# Mutations in a minibinder designed against Mini-ribonuclease 3

The starting design was a helical minibinder of 68 residues that had no reliably predicted position on its target, Mini-ribonuclease 3 from Eubacteriales. All structures and outcomes described here were computed, and none was measured.

Target sequence: MSSEQKLEYIHPSVLAFLGDAAYELHVRRAMIDTGEFHSDMLHRKAVHFVRAESQAIAIKALLPELSEEEQALVKRARNKKVSSQPRHADPVSYKWATAFEALLGYWVLKGEDEKVKEVSLRAMEIIRKSRVPERCPQKGEPAPQKEDSHE

Starting binder sequence: SSSLSRAERRAYGMAYFAKRMALRRGELEPLREFARFLLRGGRDFREFLRFFERKFPEEAREFRRRFA

A model of the two together, with the target as the first chain:
């Protein structure tokens, strides 16, 4: 049995865990590389890039650029039902953030390290340009509510 | 959330260890090694530490002190 078949059976939550770690690694490295050396400011800035709301903005912007296979993975991971512990401020953002992390985790398992780095840095740029005040992302934008049809 | 099973706690410990390793070293390899361990059906924490000790001996020792 090929290792690629095993990857299809990996639960999105495992992929998201791997992607969460990989993304945080690249966020922290990029901030160091840009000369942001105040340690307390570094932590606060890192939180901005890794919080679910920011990740949701990033993956929505990235989605049209992904391959069909990658888009399908993102949609499956977003639509996967999880036991809810509704301590989350925004369940919709949480689902998108989980999908973003699952996509990165998928690339980690495939050994696509440069892709993980490039997309992480692109996500940071998207987030930085959005300057998401608590009122955005695009408050009036209709949610893609039909993604539930796959589960 | 204080109702986590013993097995769940050990799984979180392994995952946390792999994440800490990746961040400390600035490398994705610890995450891939953790994933490979899971794909082989590995679930025993002592087996996990032996698997990782060759590449990350100091970190494995620290983890044993914290989660032994």
């Amino acid at each position: 049995m090929s290792s690629e078949q095993k990857l299809e059976y990996i639960h999105p939550s495992v992929l998201a865990f791997l992607g969460d770690a990989a993304y945080e690694l690249h966020v922290r490295r990029a901030m160091i590389d840009t000369g942001e050396f105040h340690s307390d400011m570094l932590h606060r800035k890192a939180v901005h890039f890794v919080r679910a709301e920011s990740q949701a903005i990033a993956i929505k912007a990235l989605l049209p650029e992904l391959s069909e296979e990658e888009q399908a993975l993102v949609k499956r991971a977003r639509n996967k039902k999880v036991s809810s512990q509704p301590r989350h401020a925004d369940p919709v953002s949480y689902k998108w953030a989980t999908a973003f992390e699952a996509l990165l985790g998928y690339w980690v398992l495939k050994g696509e390290d440069e892709k993980v780095k490039e997309v992480s840095l692109r996500a940071m740029e998207i987030i930085r340009k959005s300057r998401v005040p608590e009122r955005c992302p695009q408050k009036g934008e209709p949610a893609p509510q039909k993604e539930d049809s796959h589960e | 959330s204080s109702s986590l099973s013993r097995a769940e706690r050990r799984a979180y410990g392994m995952a946390y260890f792999a994440k800490r390793m990746a961040l400390r070293r600035g490398e994705l390899e610890p995450l891939r090694e953790f994933a490979r361990f899971l794909l082989r059906g590995g679930r025993d924490f002592r087996e996990f530490l032996r698997f990782f000790e060759r590449k990350f001996p100091e970190e494995a020792r620290e983890f044993r002190r914290r989660f032994a």

Each candidate was made from the best design so far, called the reference, and was compared with it. The starting design served as the first reference. All mutations were in the binder.

## 1. R32->F/L38->K

With R32->F/L38->K in the binder, predicted binding went down. These helix 2 mutations exchanged a positive charge for an aromatic ring and a hydrophobic side chain for a positive charge. Neither design could be placed on the target with confidence, so contacts could not explain the decline.

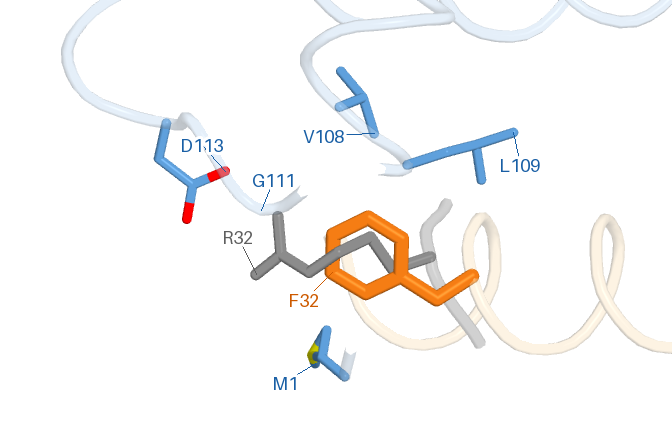
R32->F near target M1, V108, L109, G111 and D113, with the old side chain in gray, the new one in orange and target residues in blue. Only one of the repeated predictions is pictured each time, with dashes for its possible hydrogen bonds; some don't hold up in repeat predictions, and the text doesn't count them.

## 2. L23->T/A35->Q

Grafting L23->T/A35->Q onto the reference loosened its modelled grip. Helix 1 received a smaller, more polar residue and helix 2 a longer, polar one. The binder's position remained uncertain, leaving no interface to interpret, and the pair was dropped.

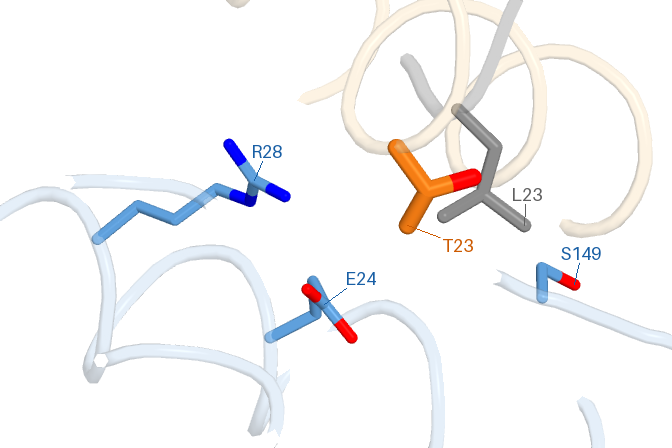
L23->T with target E24, R28 and S149, the old binder superposed on the new pose.

## 3. G26->A/R32->I

With G26->A/R32->I present, the binder's hold was predicted to loosen. A flexible loop glycine gained a methyl group, and an arginine in helix 2 became a branched hydrophobic residue. Again no dependable pose emerged to suggest a cause, and the starting design remained the reference.

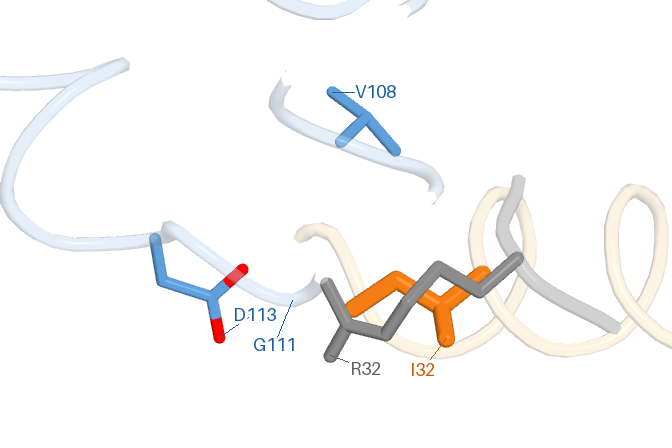
R32->I beside target V108, G111 and D113.

## 4. A35->G

There was reason to expect that A35->G made binding stronger. The binder now adopted a well-defined pose, in which G35 of helix 2 just grazed target L18 and L109. Glycine usually costs a helix some stability, but removing the methyl group may have let this helix settle closer to the two leucines. This candidate became the reference.

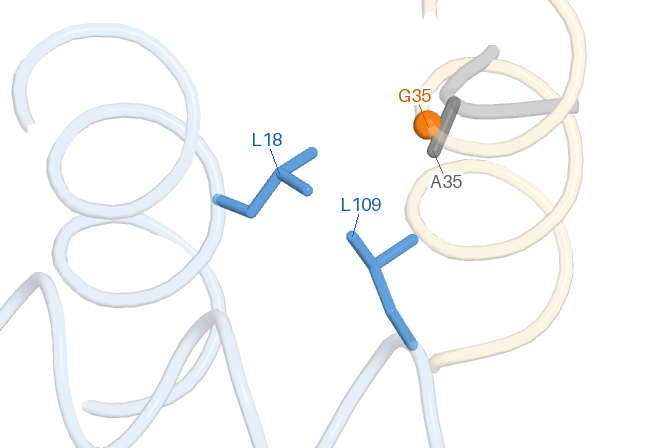
A35->G opposite target L18 and L109.

## 5. L31->H

When L31->H was applied, predicted binding weakened sharply. In the reference, L31 of helix 2 lay against target L18, A21 and A22; with histidine, the binder lost its defined pose. A polar ring was probably a poor match for this nonpolar patch, whose side chains offer no hydrogen-bond partner. Leucine was retained.

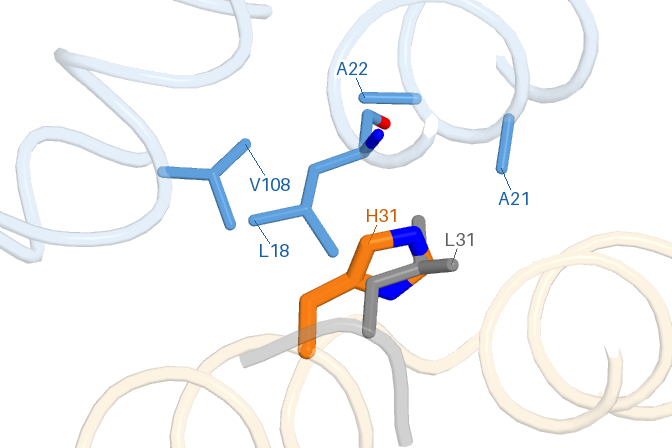
L31->H among target L18, A21, A22 and V108.

## 6. E27->F

Where E27->F was made, computed affinity fell steeply. The binder's loop residue E27 had only brushed target L25, yet the mutant could no longer be placed reliably. So light a contact did not explain the loss, although the loop may have needed a polar residue facing solvent. The mutation was discarded.

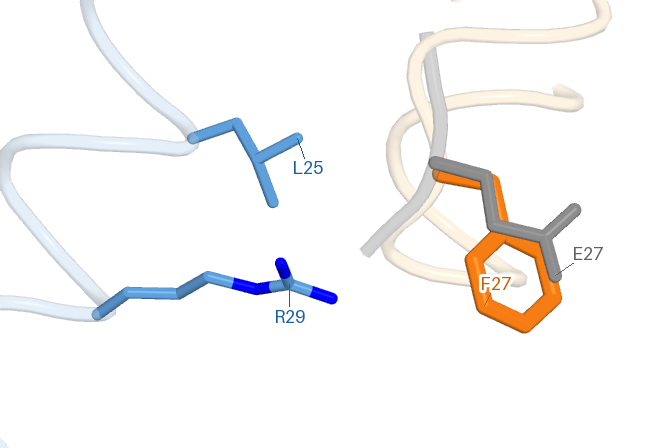
E27->F near target L25 and R29.

## 7. A15->V/K19->F

With A15->V/K19->F in the binder, predicted binding went far down. In helix 1, A15 had rested on target F17, while K19 had lain against target F17 and A21 and formed salt bridges with target D20 and E24. The mutant had no trustworthy pose and was dropped. Phenylalanine cannot pair with those acids, which offered a plausible cause, but the bulkier valine may also have contributed.

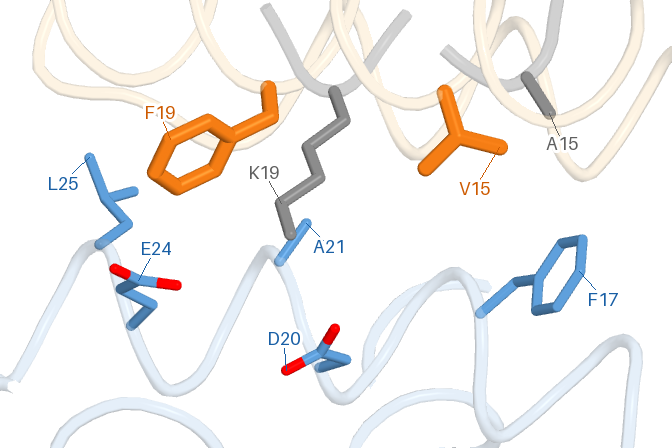
A15->V/K19->F with target F17, D20, A21, E24 and L25.

## 8. A22->S/R32->L

Grafting A22->S/R32->L onto the reference greatly loosened its predicted grip. Binder A22, in helix 1, had lightly touched target L25, and binder R32 had formed a salt bridge with target D113. The mutant's placement was uncertain. Loss of the charge pair seemed the likelier cause, though the serine was not tested alone. Neither mutation was kept.

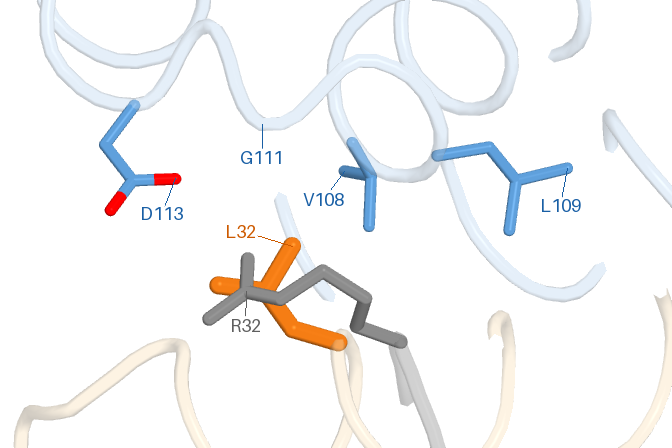
R32->L beside target V108, L109, G111 and D113.

## 9. A15->R/L39->M

With A15->R/L39->M present, the binder's modelled hold tightened. R15 leaned on target F17, as alanine had. In helix 2, M39 kept leucine's contacts with target L7 and I10 and also reached target L109. The longer, flexible methionine may have spanned this hydrophobic surface better, although its effect was not separated from that of the arginine. Both were carried forward.

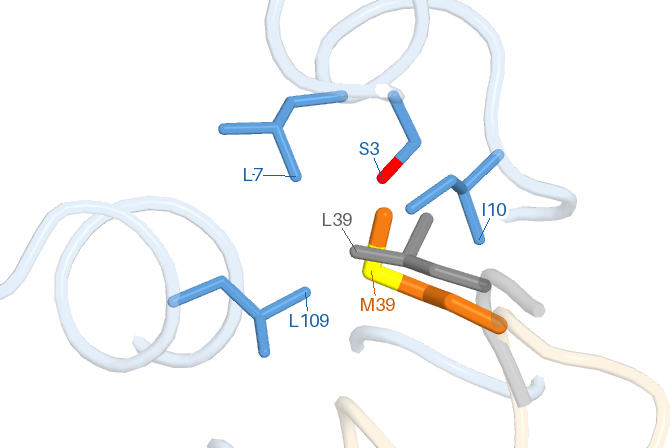
L39->M with target S3, L7, I10 and L109.

## 10. L31->I

There was reason to expect that L31->I made binding weaker. Isoleucine met target L18, A21 and A22 just as leucine had, and binder L28 gained a contact with target L25, so the contacts did not account for the decline. Branching next to the backbone may have suited the helix or the patch less well. The reference was unchanged.

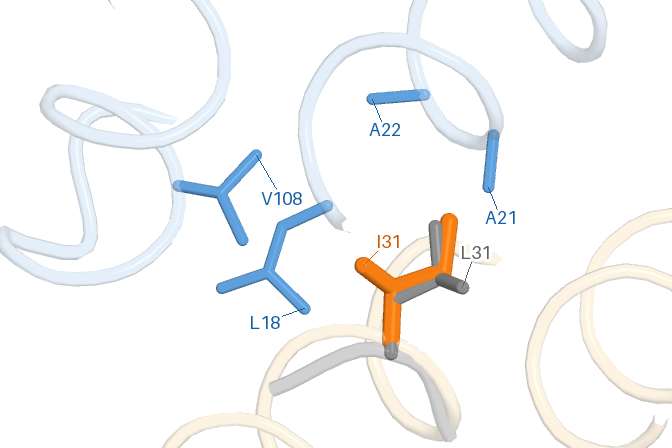
L31->I among target L18, A21, A22 and V108.

## 11. R15->A/G35->A

When R15->A/G35->A was applied, computed binding weakened greatly. Binder R15 had rested on target F17, and binder G35 had skimmed target L18 and L109; restoring both alanines left no reliable pose. Because A15 had been compatible with a defined pose in candidate 4, suspicion fell mainly on the methyl group at position 35. Neither reversion was kept.

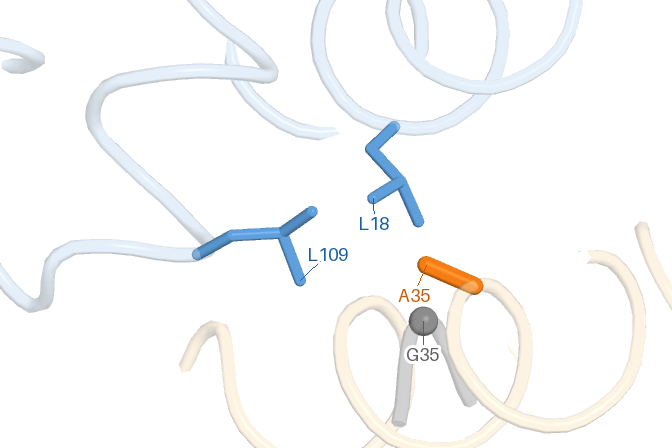
G35->A opposite target L18 and L109, the variant superposed on the earlier design's pose.

## 12. R46->D

Where R46->D was made, predicted affinity climbed. This helix 3 position made no persistent contact with the target as either arginine or aspartate, so the interface offered no explanation. Reversing the charge may have eased repulsion within the arginine-rich binder. D46 entered the reference.

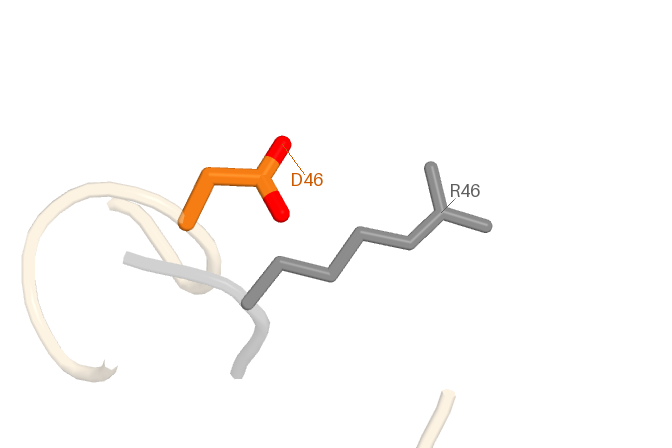
R46->D, with no target residue near enough to be drawn.

## 13. G13->A/L23->F/E59->D

With G13->A/L23->F/E59->D in the binder, predicted binding went up. In helix 1, F23 preserved leucine's contacts with target E24 and L25 and added target R28, while binder K19 lost its salt bridge to target D20. Binder positions 13 (helix 1) and 59 (helix 4) had no lasting target contact before or after. The ring may have offered a broader face to the target arginine, and alanine may have steadied helix 1, but neither effect was isolated. All three mutations were kept.

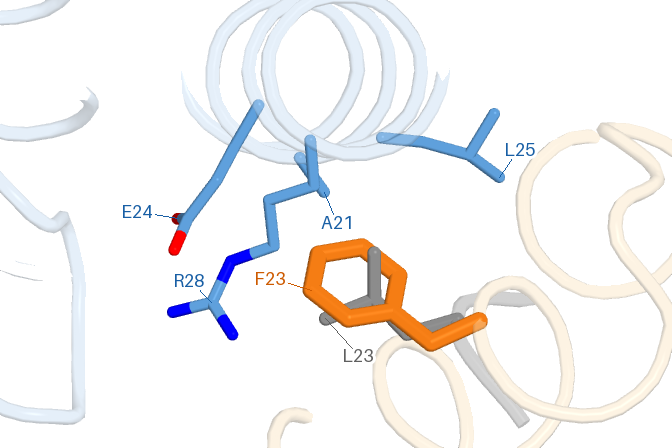
L23->F with target A21, E24, L25 and R28.

## 14. R15->K/L28->M

Grafting R15->K/L28->M onto the reference severely loosened its modelled grip. K15 stayed on target F17 and added a contact with target A21 and a salt bridge to target D20. In helix 2, L28 had nestled against target A22, D113 and V116, of which M28 kept only D113. Elsewhere, binder Y12 met target F17, and binder F23 left target E24 while gaining packing and a backbone hydrogen bond with target R29.

These changes suggested a shifted binder whose new contacts did not make up for poorer seating at position 28, although either mutation could have been responsible. The pair was rejected.

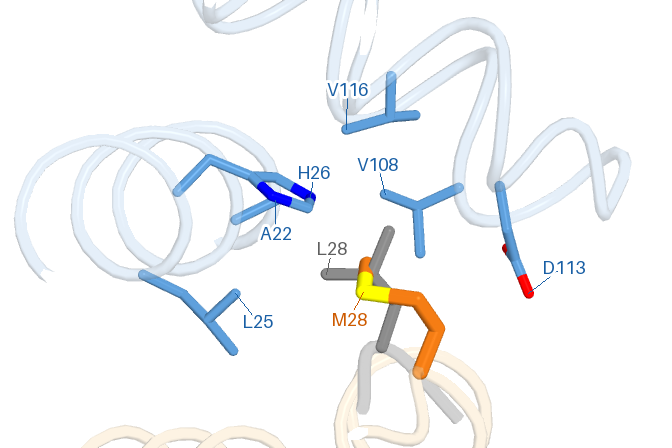
L28->M with target A22, L25, H26, V108, D113 and V116.

## 15. F34->Y/A60->V

With F34->Y/A60->V present, the binder's hold was predicted to tighten. Y34 in helix 2 lay against target F17, as phenylalanine had, and position 60 in helix 4 had no consistent target contact in either form. The contacts thus left the gain unexplained; a hydroxyl facing solvent or better packing within the binder might have helped. This candidate became the reference.

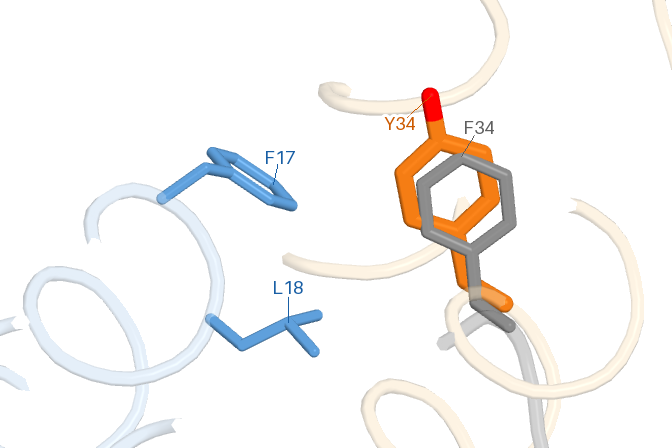
F34->Y beside target F17 and L18.

## 16. L31->I/G35->A/R36->I

There was reason to expect that L31->I/G35->A/R36->I made binding weaker. In this reference L31 touched target A21 and A22, to which I31 added target F17 and L18. A35 pressed on target L18, which glycine had only grazed, and I36 lost arginine's faint contact with target L109. Meanwhile, binder R32 lost its packing against target L109 and G111, and binder M39 parted from target L7. Extra bulk close to the backbone may have propped helix 2 away from its other partners. None of these mutations was kept.

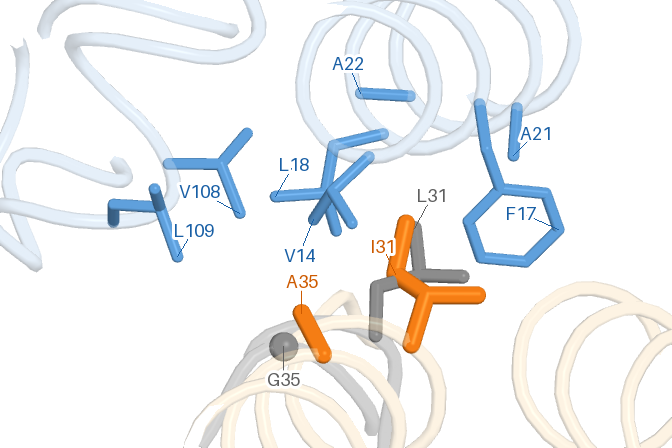
L31->I/G35->A with target V14, F17, L18, A21, A22, V108 and L109.

## 17. R15->A/G35->A/M39->L

When R15->A/G35->A/M39->L was applied, predicted binding weakened sharply. A15 still touched target F17, and A35 now bore on target L109. L39 kept target L7 and I10 but gave up methionine's reach to target L109, and binder L38 lost target V14. As in candidate 16, alanine at position 35 allowed a pose but coincided with losses elsewhere along helix 2, consistent with its acting as a spacer. The reversions could not be judged individually, and all were dropped.

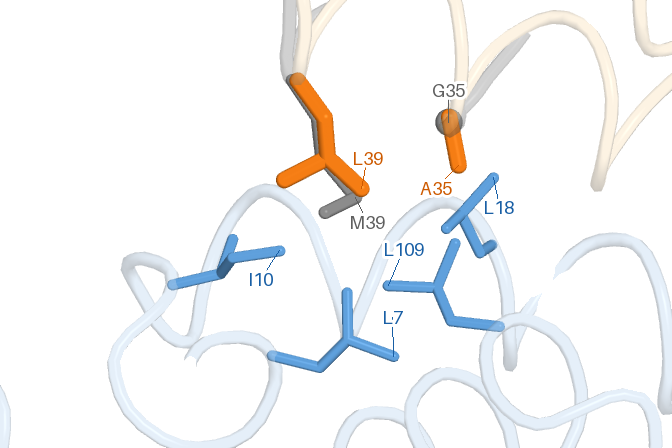
G35->A/M39->L with target L7, I10, L18 and L109.

## 18. R6->P/F51->Y

Where R6->P/F51->Y was made, computed affinity climbed. Neither position 6 in helix 1 nor position 51 in helix 3 engaged the target steadily, before or after. Elsewhere, binder K19 and L31 gained contact with target F17 and binder M39 with target K6, while binder R32 lost a hydrogen bond to the backbone of target V108. The benefit was presumably indirect, perhaps because proline suits the start of a helix. Both mutations were kept.

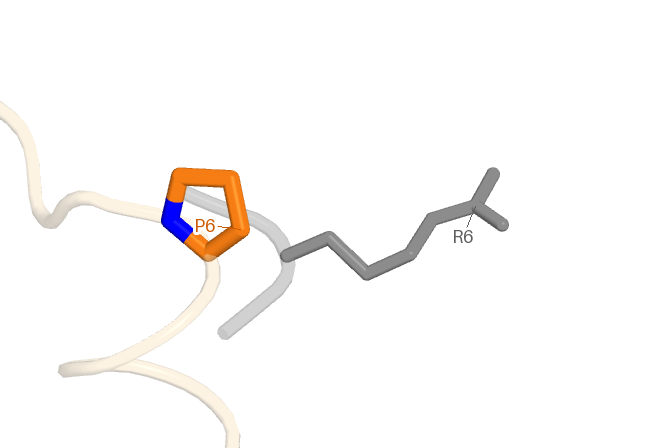
R6->P, with no target residue near enough to be drawn.

## Final design

Candidate 18 was the best overall, with a confidently modelled interface and far better predicted binding than the starting design. It carried R6->P/G13->A/A15->R/L23->F/F34->Y/A35->G/L39->M/R46->D/F51->Y/E59->D/A60->V.

Final binder sequence: SSSLSPAERRAYAMRYFAKRMAFRRGELEPLREYGRFLMRGGRDFDEFLRYFERKFPEDVREFRRRFA

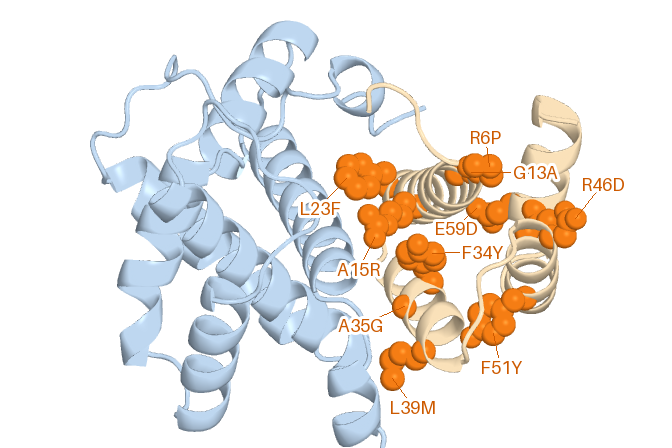
The final complex, with the target in pale blue, the binder in pale orange and side chains that differ from the start as orange spheres.

## What the predictions favored

The predictions favored a binder that laid helices 1 and 2 across a largely hydrophobic target surface. Helix 2 did best with leucine at 28 against target A22, D113 and V116, leucine at 31 against target F17, A21 and A22, and glycine at 35, where the lack of a side chain probably allowed a close approach. Binder L38 covered target V14, and a flexible methionine at 39 reached target K6, L7 and L109.

Target F17 was a shared partner of binder R15, K19, L31 and Y34, while an aromatic ring at binder position 23 met target E24, L25 and R28. Long, positively charged side chains complemented the nearby acids, with binder K19 pairing with target E24 and binder R32 with target D113. Several of these preferences rested on combined mutations, and R46->D showed that a position outside the interface could also matter.

The predictions argued against histidine or isoleucine at binder position 31 and phenylalanine at 27. They also disfavored every combination that replaced binder K19 or R32 with a hydrophobic residue, put methionine at 28, or restored alanine at 35.